The target was a type II toxin-antitoxin system RelE/ParE family toxin from Nannocystis.

Target sequence: MHKLFFTLEARADLRGARSWCRTAYPNEYPRFCQIFADAFEEIAESPLRWAPWRAPDYRRRLLPPYPYAIVYHLAADHVLIDAILHQRQDPTRRFPP

Starting nanobody, numbered sequentially like the target: QVKLEESGGGSVQAGGSLRLSCAASGHIYGLLSSGWFRQVPGKEREGVARIRKSTGRTWYADSVRDRFTISQDNAKNTVYLQMNSLKLEDTAIYYCTLLYFNFESESGFYDVWGQGTQVTVSS

The two are predicted to dock like this:
């Protein structure tokens, strides 16, 4: 299993998504957190499993039923989580096509 | 904080059986998997068995495959290791472990370890 780190931006993204879920849907919050935790474990175990998304080597994992995606890349011997994007966000500023 | 309580260790003759239990208490958001490591004094810890909470998928070290069975009771937050056909080389300190995701930490992944329980197999 690869080591996994978060960019400052990704940490802020995740904090915001968690805060919104906790406030708007408190009964869903434990499941919401668990789905993210499971996803991070799977990415750290098999970082090449999800397809390339944007240059140079960003990959994207969707998280149904929630409207979020995890953006990450494999760097040498570790994984860097680059963003947690809501489906309504325009990714172009942070990740040009 | 998650706390672990281990039980079921002891001495047994080769070919015998033991069942280890590990009960978790406390906050359990972000629990990913539960498992067992073992350590022979003077050697590094060795993974024995692991079970993923969300799927029930299991993993076993080759040296214990088909002899040991890991299982979980999610209602009691307890994981079990059934150890059959025990061999002299199974003698070790067995540690219950939890893999946990801490959303406030920089790296995320976090191990919680039990205090260990001795298993001794004699001929």
């Amino acid at each position: 299993m690869h080591k996994l780190f978060f960019t400052l931006e990704a940490r802020a993204d995740l904090r915001g998504a968690r805060s919104w879920c906790r406030t708007a849907y408190p009964n869903e919050y434990p499941r919401f957190c668990q789905i993210f935790a499971d996803a991070f474990e799977e990415i750290a175990e098999s970082p090449l499993r999800w397809a390339p998304w944007r240059a140079p080597d960003y990959r994207r994992r969707l998280l149904p039923p929630y409207p979020y995606a995890i953006v990450y890349h494999l760097a040498a011997d570790h994984v860097l989580i680059d963003a947690i994007l809501h489906q309504r966000q325009d990714p172009t500023r942070r990740f040009p096509p | 904080q998650v706390k672990l309580e281990e039980s079921g260790g002891g001495s047994v003759q080769a070919g015998g059986s033991l069942r280890l239990s590990c009960a978790a208490s406390g906050h359990i958001y972000g629990l990913l998997s539960s498992g067992w490591f073992r350590q022979v004094p003077g050697k590094e810890r060795e993974g024995v068995a692991r079970i993923r909470k969300s799927t029930g998928r299991t993993w076993y070290a080759d040296s214990v495959r088909d002899r040991f069975t890991i299982s979980q009771d999610n209602a009691k937050n307890t994981v079990y290791l059934q150890m059959n056909s025990l061999k002299l080389e199974d003698t070790a300190i067995y540690y219950c472990t939890l893999l946990y995701f801490n959303f406030e930490s920089e790296s995320g992944f976090y191990d919680v370890w039990g205090q260990g329980t001795q298993v001794t197999v004699s001929s």

All structures and binding changes described here were computational predictions rather than experimental observations.

## Mutant 1

Mutating binder serine 33 to asparagine and serine 54 to proline was likely very detrimental to binding, relative to the starting design. Ser33 had grazed target Glu41, and Ser54 had hydrogen-bonded to target Asp38, which proline cannot do. The mutant could not be placed reliably, and neither mutation could be singled out.

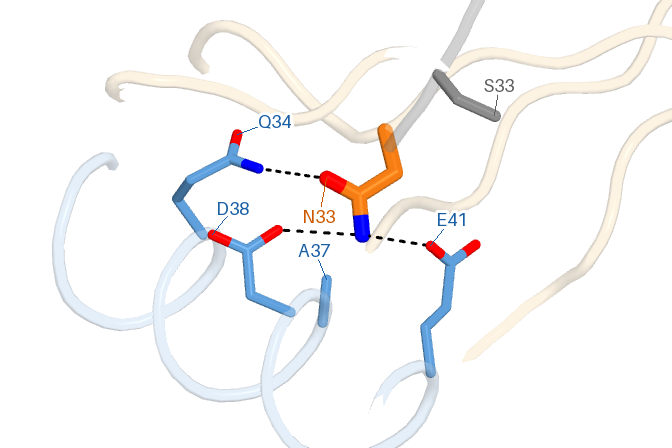
Serine 33 to asparagine near target Gln34, Ala37, Asp38 and Glu41, with the old side chain gray, the new orange and target residues blue. These views use one predicted model apiece and draw its polar contacts as dashes; the text goes by what most predictions agree on, which may be fewer bonds.

## Mutant 2

With phenylalanine 103 changed to aspartate and serine 107 to tyrosine, the binder appeared in the model to greatly underperform the running best. Phe103 had rested against target Leu14, Arg18, Cys33 and Phe36, and Ser107 against target Phe5. No dependable complex emerged. A charge in the largely nonpolar Phe103 site, or added bulk at 107, may have interfered.

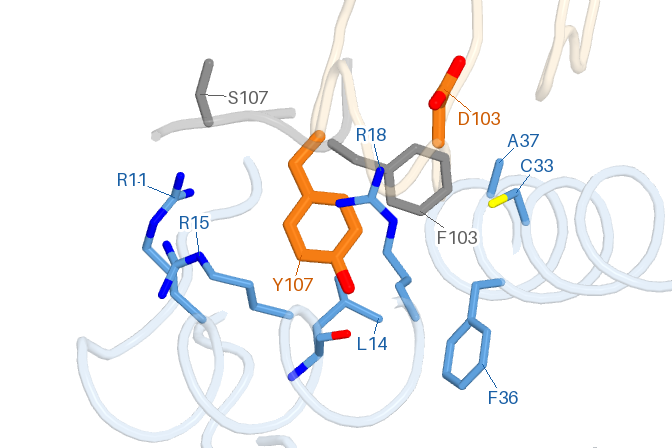
Phenylalanine 103 to aspartate and serine 107 to tyrosine, overlaid on the earlier pose, with target Leu14, Arg18, Cys33 and Phe36.

## Mutant 3

The mutant changing arginine 52 to alanine and phenylalanine 103 to leucine was predicted to bind worse than the running best. Alanine could not reproduce the salt bridges from Arg52 to target Glu41 and Glu45, and leucine offered less packing surface than phenylalanine. Either might have mattered, but the binding mode was uncertain.

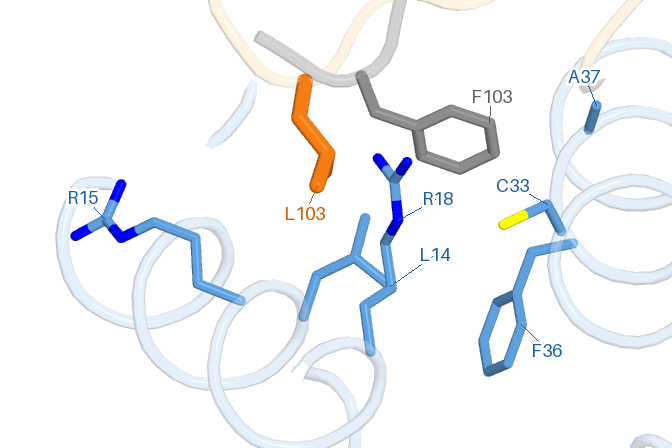
Phenylalanine 103 to leucine near target Leu14, Arg18, Cys33 and Phe36.

## Mutant 4

Changing leucine 32 to tyrosine and phenylalanine 109 to arginine gave a worse predicted binder than the running best. Leu32 had lain against target Ala37 and Glu41, and Phe109 against target Leu4, Phe40, Glu41 and Ala44. The new pose was unresolved, though extra bulk and a buried charge were both plausible liabilities.

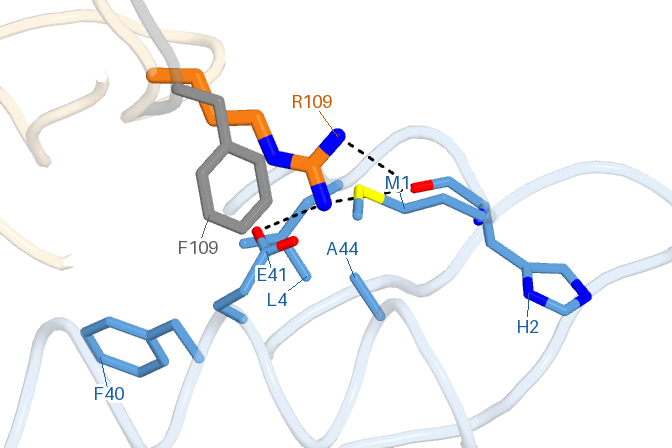
Phenylalanine 109 to arginine near target Leu4, Phe40, Glu41 and Ala44.

## Mutant 5

For glutamate 106 to glycine, predicted binding improved, and this mutant became the running best. Glu106 had only brushed target Phe5, Phe6 and Arg11, and glycine made no lasting contact. Binder Ser107 shifted from target Phe5 to Phe6, and binder Tyr29 gained target Cys33. The binder's Arg50 lost its salt bridge to target Glu45, and its Ser54 the hydrogen bond to Asp38. Glycine perhaps let the CDR3 loop settle more comfortably.

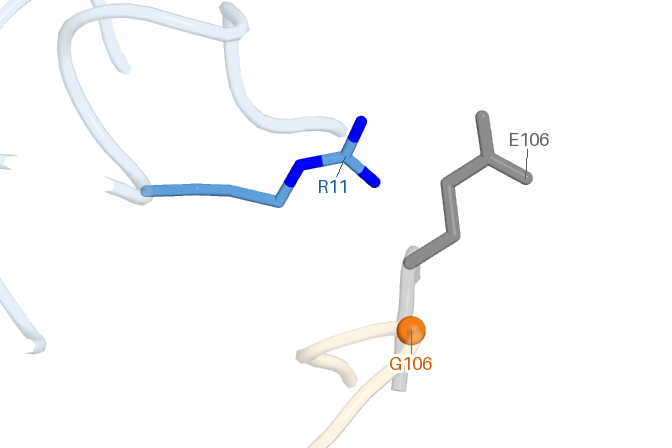
Glutamate 106 to glycine near target Arg11.

## Mutant 6

Serine 54 to tyrosine was likely very detrimental to binding, relative to the running best. Ser54, in CDR2, now only skimmed target Asp38, yet the mutant had no credible pose. There may have been too little room for a ring beside the target helix.

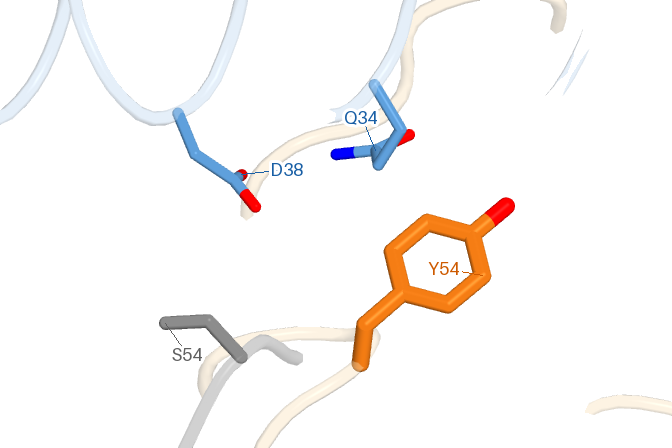
Serine 54 to tyrosine near target Gln34 and Asp38.

## Mutant 7

With arginine 52 changed to aspartate and lysine 53 to leucine, the modelled binder underperformed the running best and docked differently. The salt bridges from position 52 to target Glu41 and Glu45 vanished, leaving Asp52 grazing target Leu8. Lys53 had brushed target Gln34, whereas Leu53 lay against Phe5. Repulsion between aspartate and the glutamates may have displaced the binder.

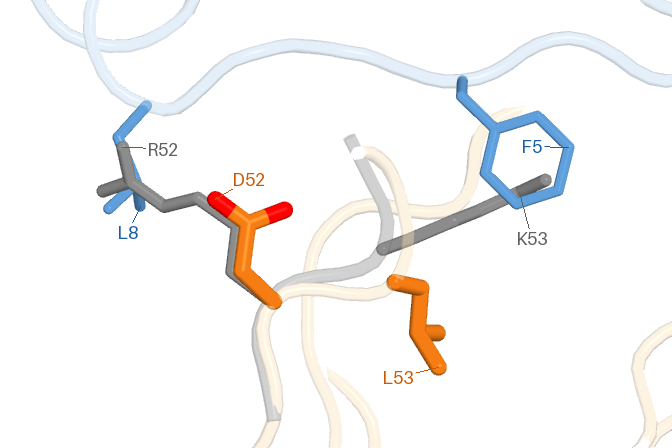
Arginine 52 to aspartate and lysine 53 to leucine near target Phe5 and Leu8, with the old binder overlaid on the new pose.

## Mutant 8

Changing leucine 32 to lysine and phenylalanine 101 to asparagine produced a mutant expected to bind far worse than the running best. Leu32 had covered target Ala37 and Glu41, and Phe101 target Phe6, Ala37 and Phe40. No reliable arrangement was found, possibly because two hydrophobic anchors had become polar together.

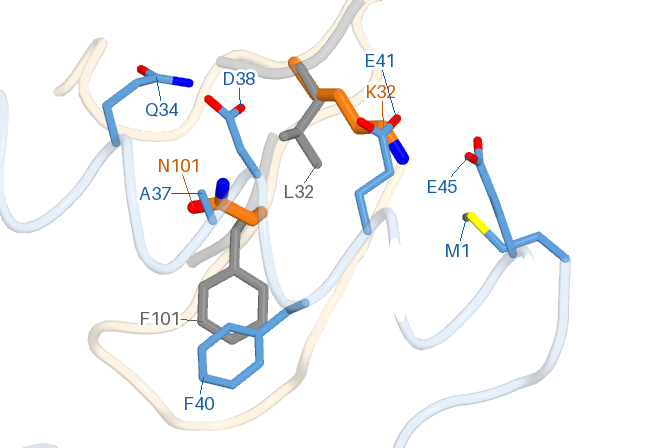
Leucine 32 to lysine and phenylalanine 101 to asparagine, overlaid on the earlier pose, with target Ala37, Asp38, Phe40 and Glu41.

## Mutant 9

Phenylalanine 101 to serine gave a much worse predicted binder than the running best, with no trustworthy pose. This single mutation suggested that the ring's packing against target Phe6, Ala37 and Phe40 was central, and that a small polar side chain could not replace it.

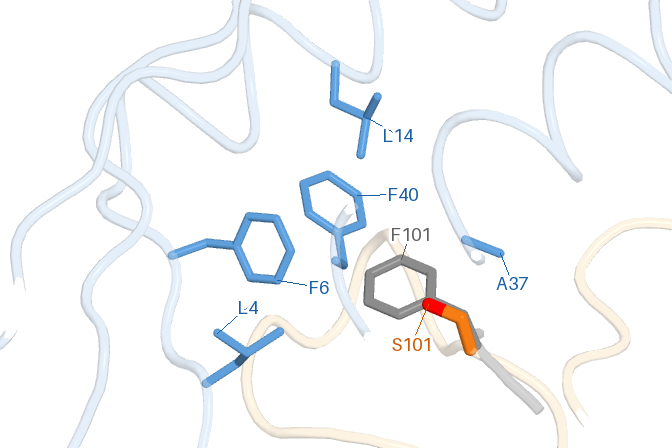
Phenylalanine 101 to serine near target Phe6, Ala37 and Phe40.

## Mutant 10

For glycine 30 to tyrosine with tyrosine 100 to arginine, computed binding improved greatly, and both mutations were carried forward. Gly30 had scarcely reached target Gln34 and Ala37, whereas Tyr30 packed against Cys33 and made a backbone hydrogen bond to Gln34. Position 100 had no persistent contact before or after.

Binder Ser33 gained hydrogen bonds, and binder Arg50 a salt bridge, to target Glu41, while binder Tyr29 released target Tyr29, Pro30 and Cys33. This suggested that CDR1 had reseated along the helix, although the two mutations' contributions were not separated.

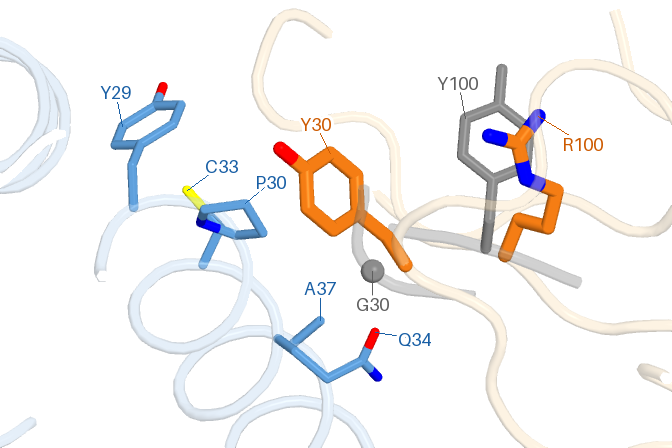
Glycine 30 to tyrosine and tyrosine 100 to arginine, with target Tyr29, Pro30, Cys33, Gln34 and Ala37.

## Mutant 11

Serine 105 to glycine with tyrosine 110 to threonine was likely beneficial for binding, and the mutant became the running best. Neither position steadily touched the target in either form. Binder Tyr30 traded its backbone hydrogen bond to target Gln34 for packing against it, and binder Ser107 picked up contact with target Phe6. These shifts did not clearly explain the gain.

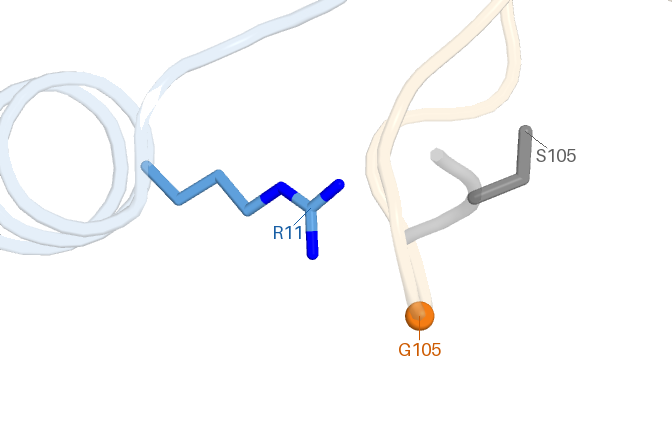
Serine 105 to glycine near target Arg11.

## Mutant 12

With glutamate 104 changed to aspartate, the binder appeared in the model to roughly match the running best, which was retained. Glu104 had initially formed a salt bridge with target Arg18 but now only grazed it, and the shorter aspartate made no stable contact. The pairing apparently contributed little at this stage.

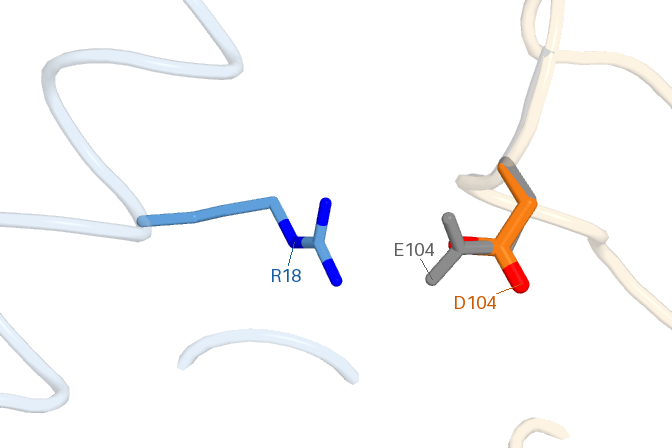
Glutamate 104 to aspartate near target Arg18.

## Mutant 13

The phenylalanine 109 to isoleucine mutant was predicted to bind worse than the running best. Phe109 had spanned target Met1, Leu4, Phe40, Glu41 and Ala44, but isoleucine reached only Glu41. Binder Tyr30, Leu32 and Leu99 also lost packing against target Gln34, Asp38 and Glu41, respectively. Hydrophobicity without the ring's reach seemed insufficient.

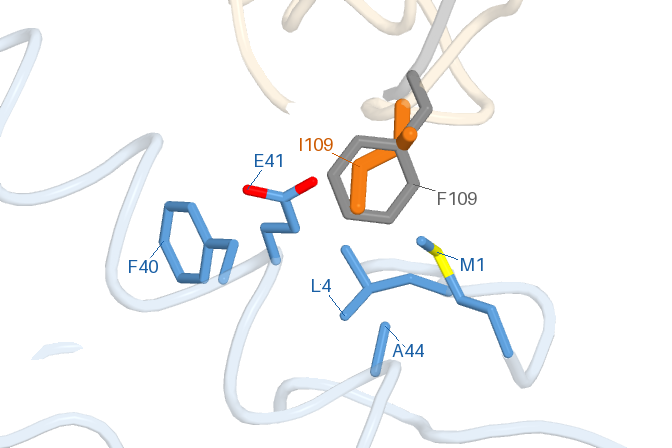
Phenylalanine 109 to isoleucine near target Met1, Leu4, Phe40, Glu41 and Ala44.

## Mutant 14

Leucine 31 to isoleucine with leucine 32 to histidine gave a far worse predicted binder than the running best. Position 31 lost its backbone hydrogen bond to target Gln34. His32 packed against and hydrogen-bonded to target Glu41 but gave up leucine's contacts with Ala37 and Asp38. Binder Ser33 lost its hydrogen bonds to Glu41, and binder Arg52 switched from target Glu42 to Glu41. The new bond apparently could not offset these disruptions.

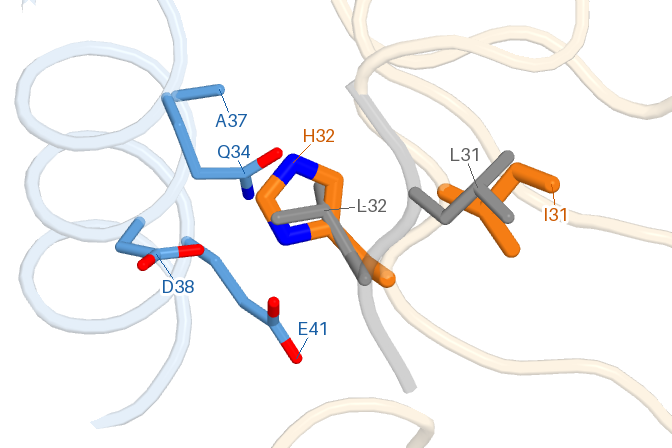
Leucine 31 to isoleucine and leucine 32 to histidine near target Gln34, Ala37, Asp38 and Glu41.

## Mutant 15

For glycine 106 to alanine with phenylalanine 109 to tyrosine, modelled binding deteriorated sharply from the running best. Position 106 remained peripheral, near target Arg11. Tyr109 kept target Met1, Leu4 and Ala44 but lost Phe40 and Glu41, and binder Tyr30, Leu32 and Ser107 each shed a contact. The added hydroxyl, a stiffer loop or both may have been responsible.

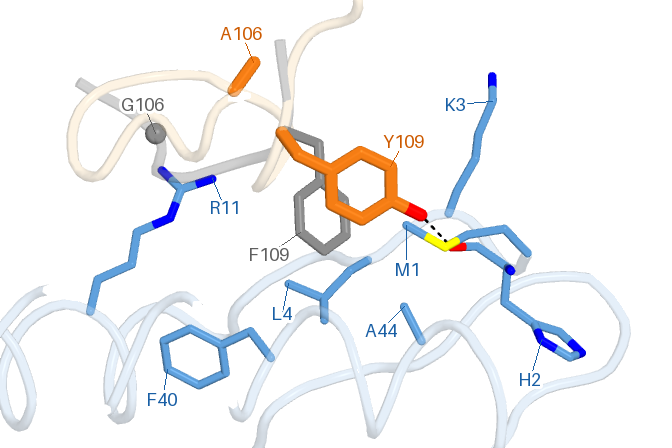
Glycine 106 to alanine and phenylalanine 109 to tyrosine, with target Met1, Leu4, Arg11, Phe40 and Ala44.

## Mutant 16

Leucine 32 to isoleucine was likely very detrimental to binding, relative to the running best. Isoleucine kept target Ala37 and Glu41 but lost Asp38, and binder Ser33 again lost its hydrogen bonds to Glu41. Binder Arg52 exchanged target Glu42 for Asp38 and Glu41, and binder Ser54 bonded to Asp38, without compensating. Branching nearer the backbone may have spoiled the close fit of CDR1.

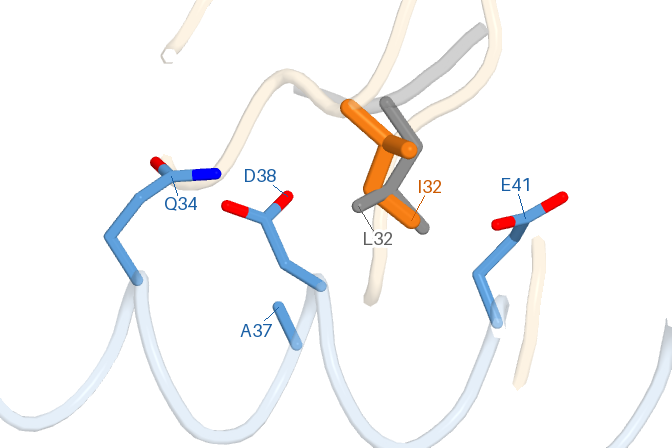
Leucine 32 to isoleucine near target Gln34, Ala37, Asp38 and Glu41.

## Mutant 17

With leucine 99 changed to tyrosine, the binder was expected to underperform the running best. Leu99 had contacted target Met1 and Glu41, whereas tyrosine kept only Met1, and binder Leu32 lost target Asp38. The larger ring may have fitted poorly beside Glu41.

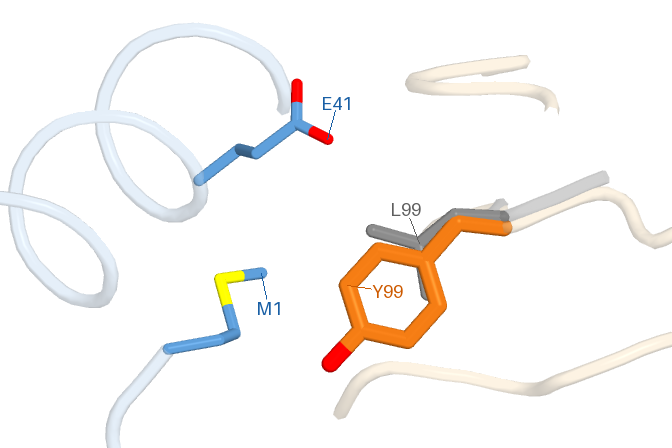
Leucine 99 to tyrosine near target Met1 and Glu41.

## Overall design and target preferences

Mutant 11 was the best overall, with a confidently modelled interface and far better predicted binding than the start. It carried Tyr30, Arg100, Gly105, Gly106 and Thr110.

Final sequence: QVKLEESGGGSVQAGGSLRLSCAASGHIYYLLSSGWFRQVPGKEREGVARIRKSTGRTWYADSVRDRFTISQDNAKNTVYLQMNSLKLEDTAIYYCTLLRFNFEGGSGFTDVWGQGTQVTVSS

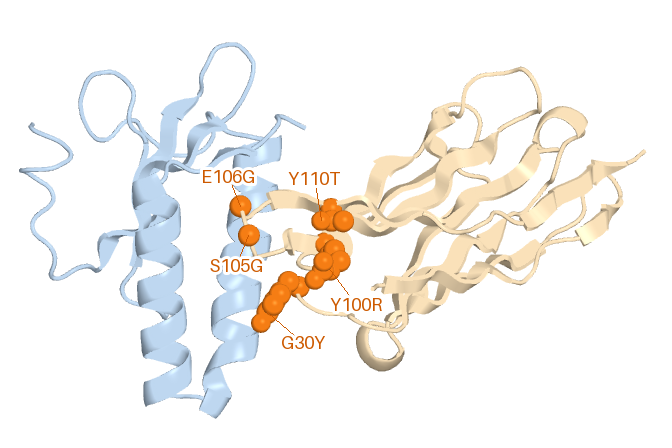
The final complex, with the target pale blue, the binder pale orange and side chains differing from the start as orange spheres.

The predictions favored three CDR3 phenylalanines on largely nonpolar target surfaces: Phe101 on Phe6, Ala37 and Phe40; Phe103 on Leu14, Arg18, Cys33, Phe36 and Ala37; and Phe109 on Met1, Leu4, Phe40, Glu41 and Ala44. Along the target helix, they favored binder Tyr30 against Cys33 and Gln34, the Leu31 backbone bonded to Gln34, Leu32 and Leu99 packed around Glu41, Ser33 hydrogen-bonded to Glu41, and a positive Arg52 facing Glu42 and Glu45. Glycine suited binder position 106, and possibly 105.

The predictions argued against shrinking the phenylalanines or making them polar, removing the charge at 52, adding bulk at 54 or 99, and even conservative replacement of Leu32. Support for Phe103 and Arg52 was less direct, since both were changed only alongside other mutations.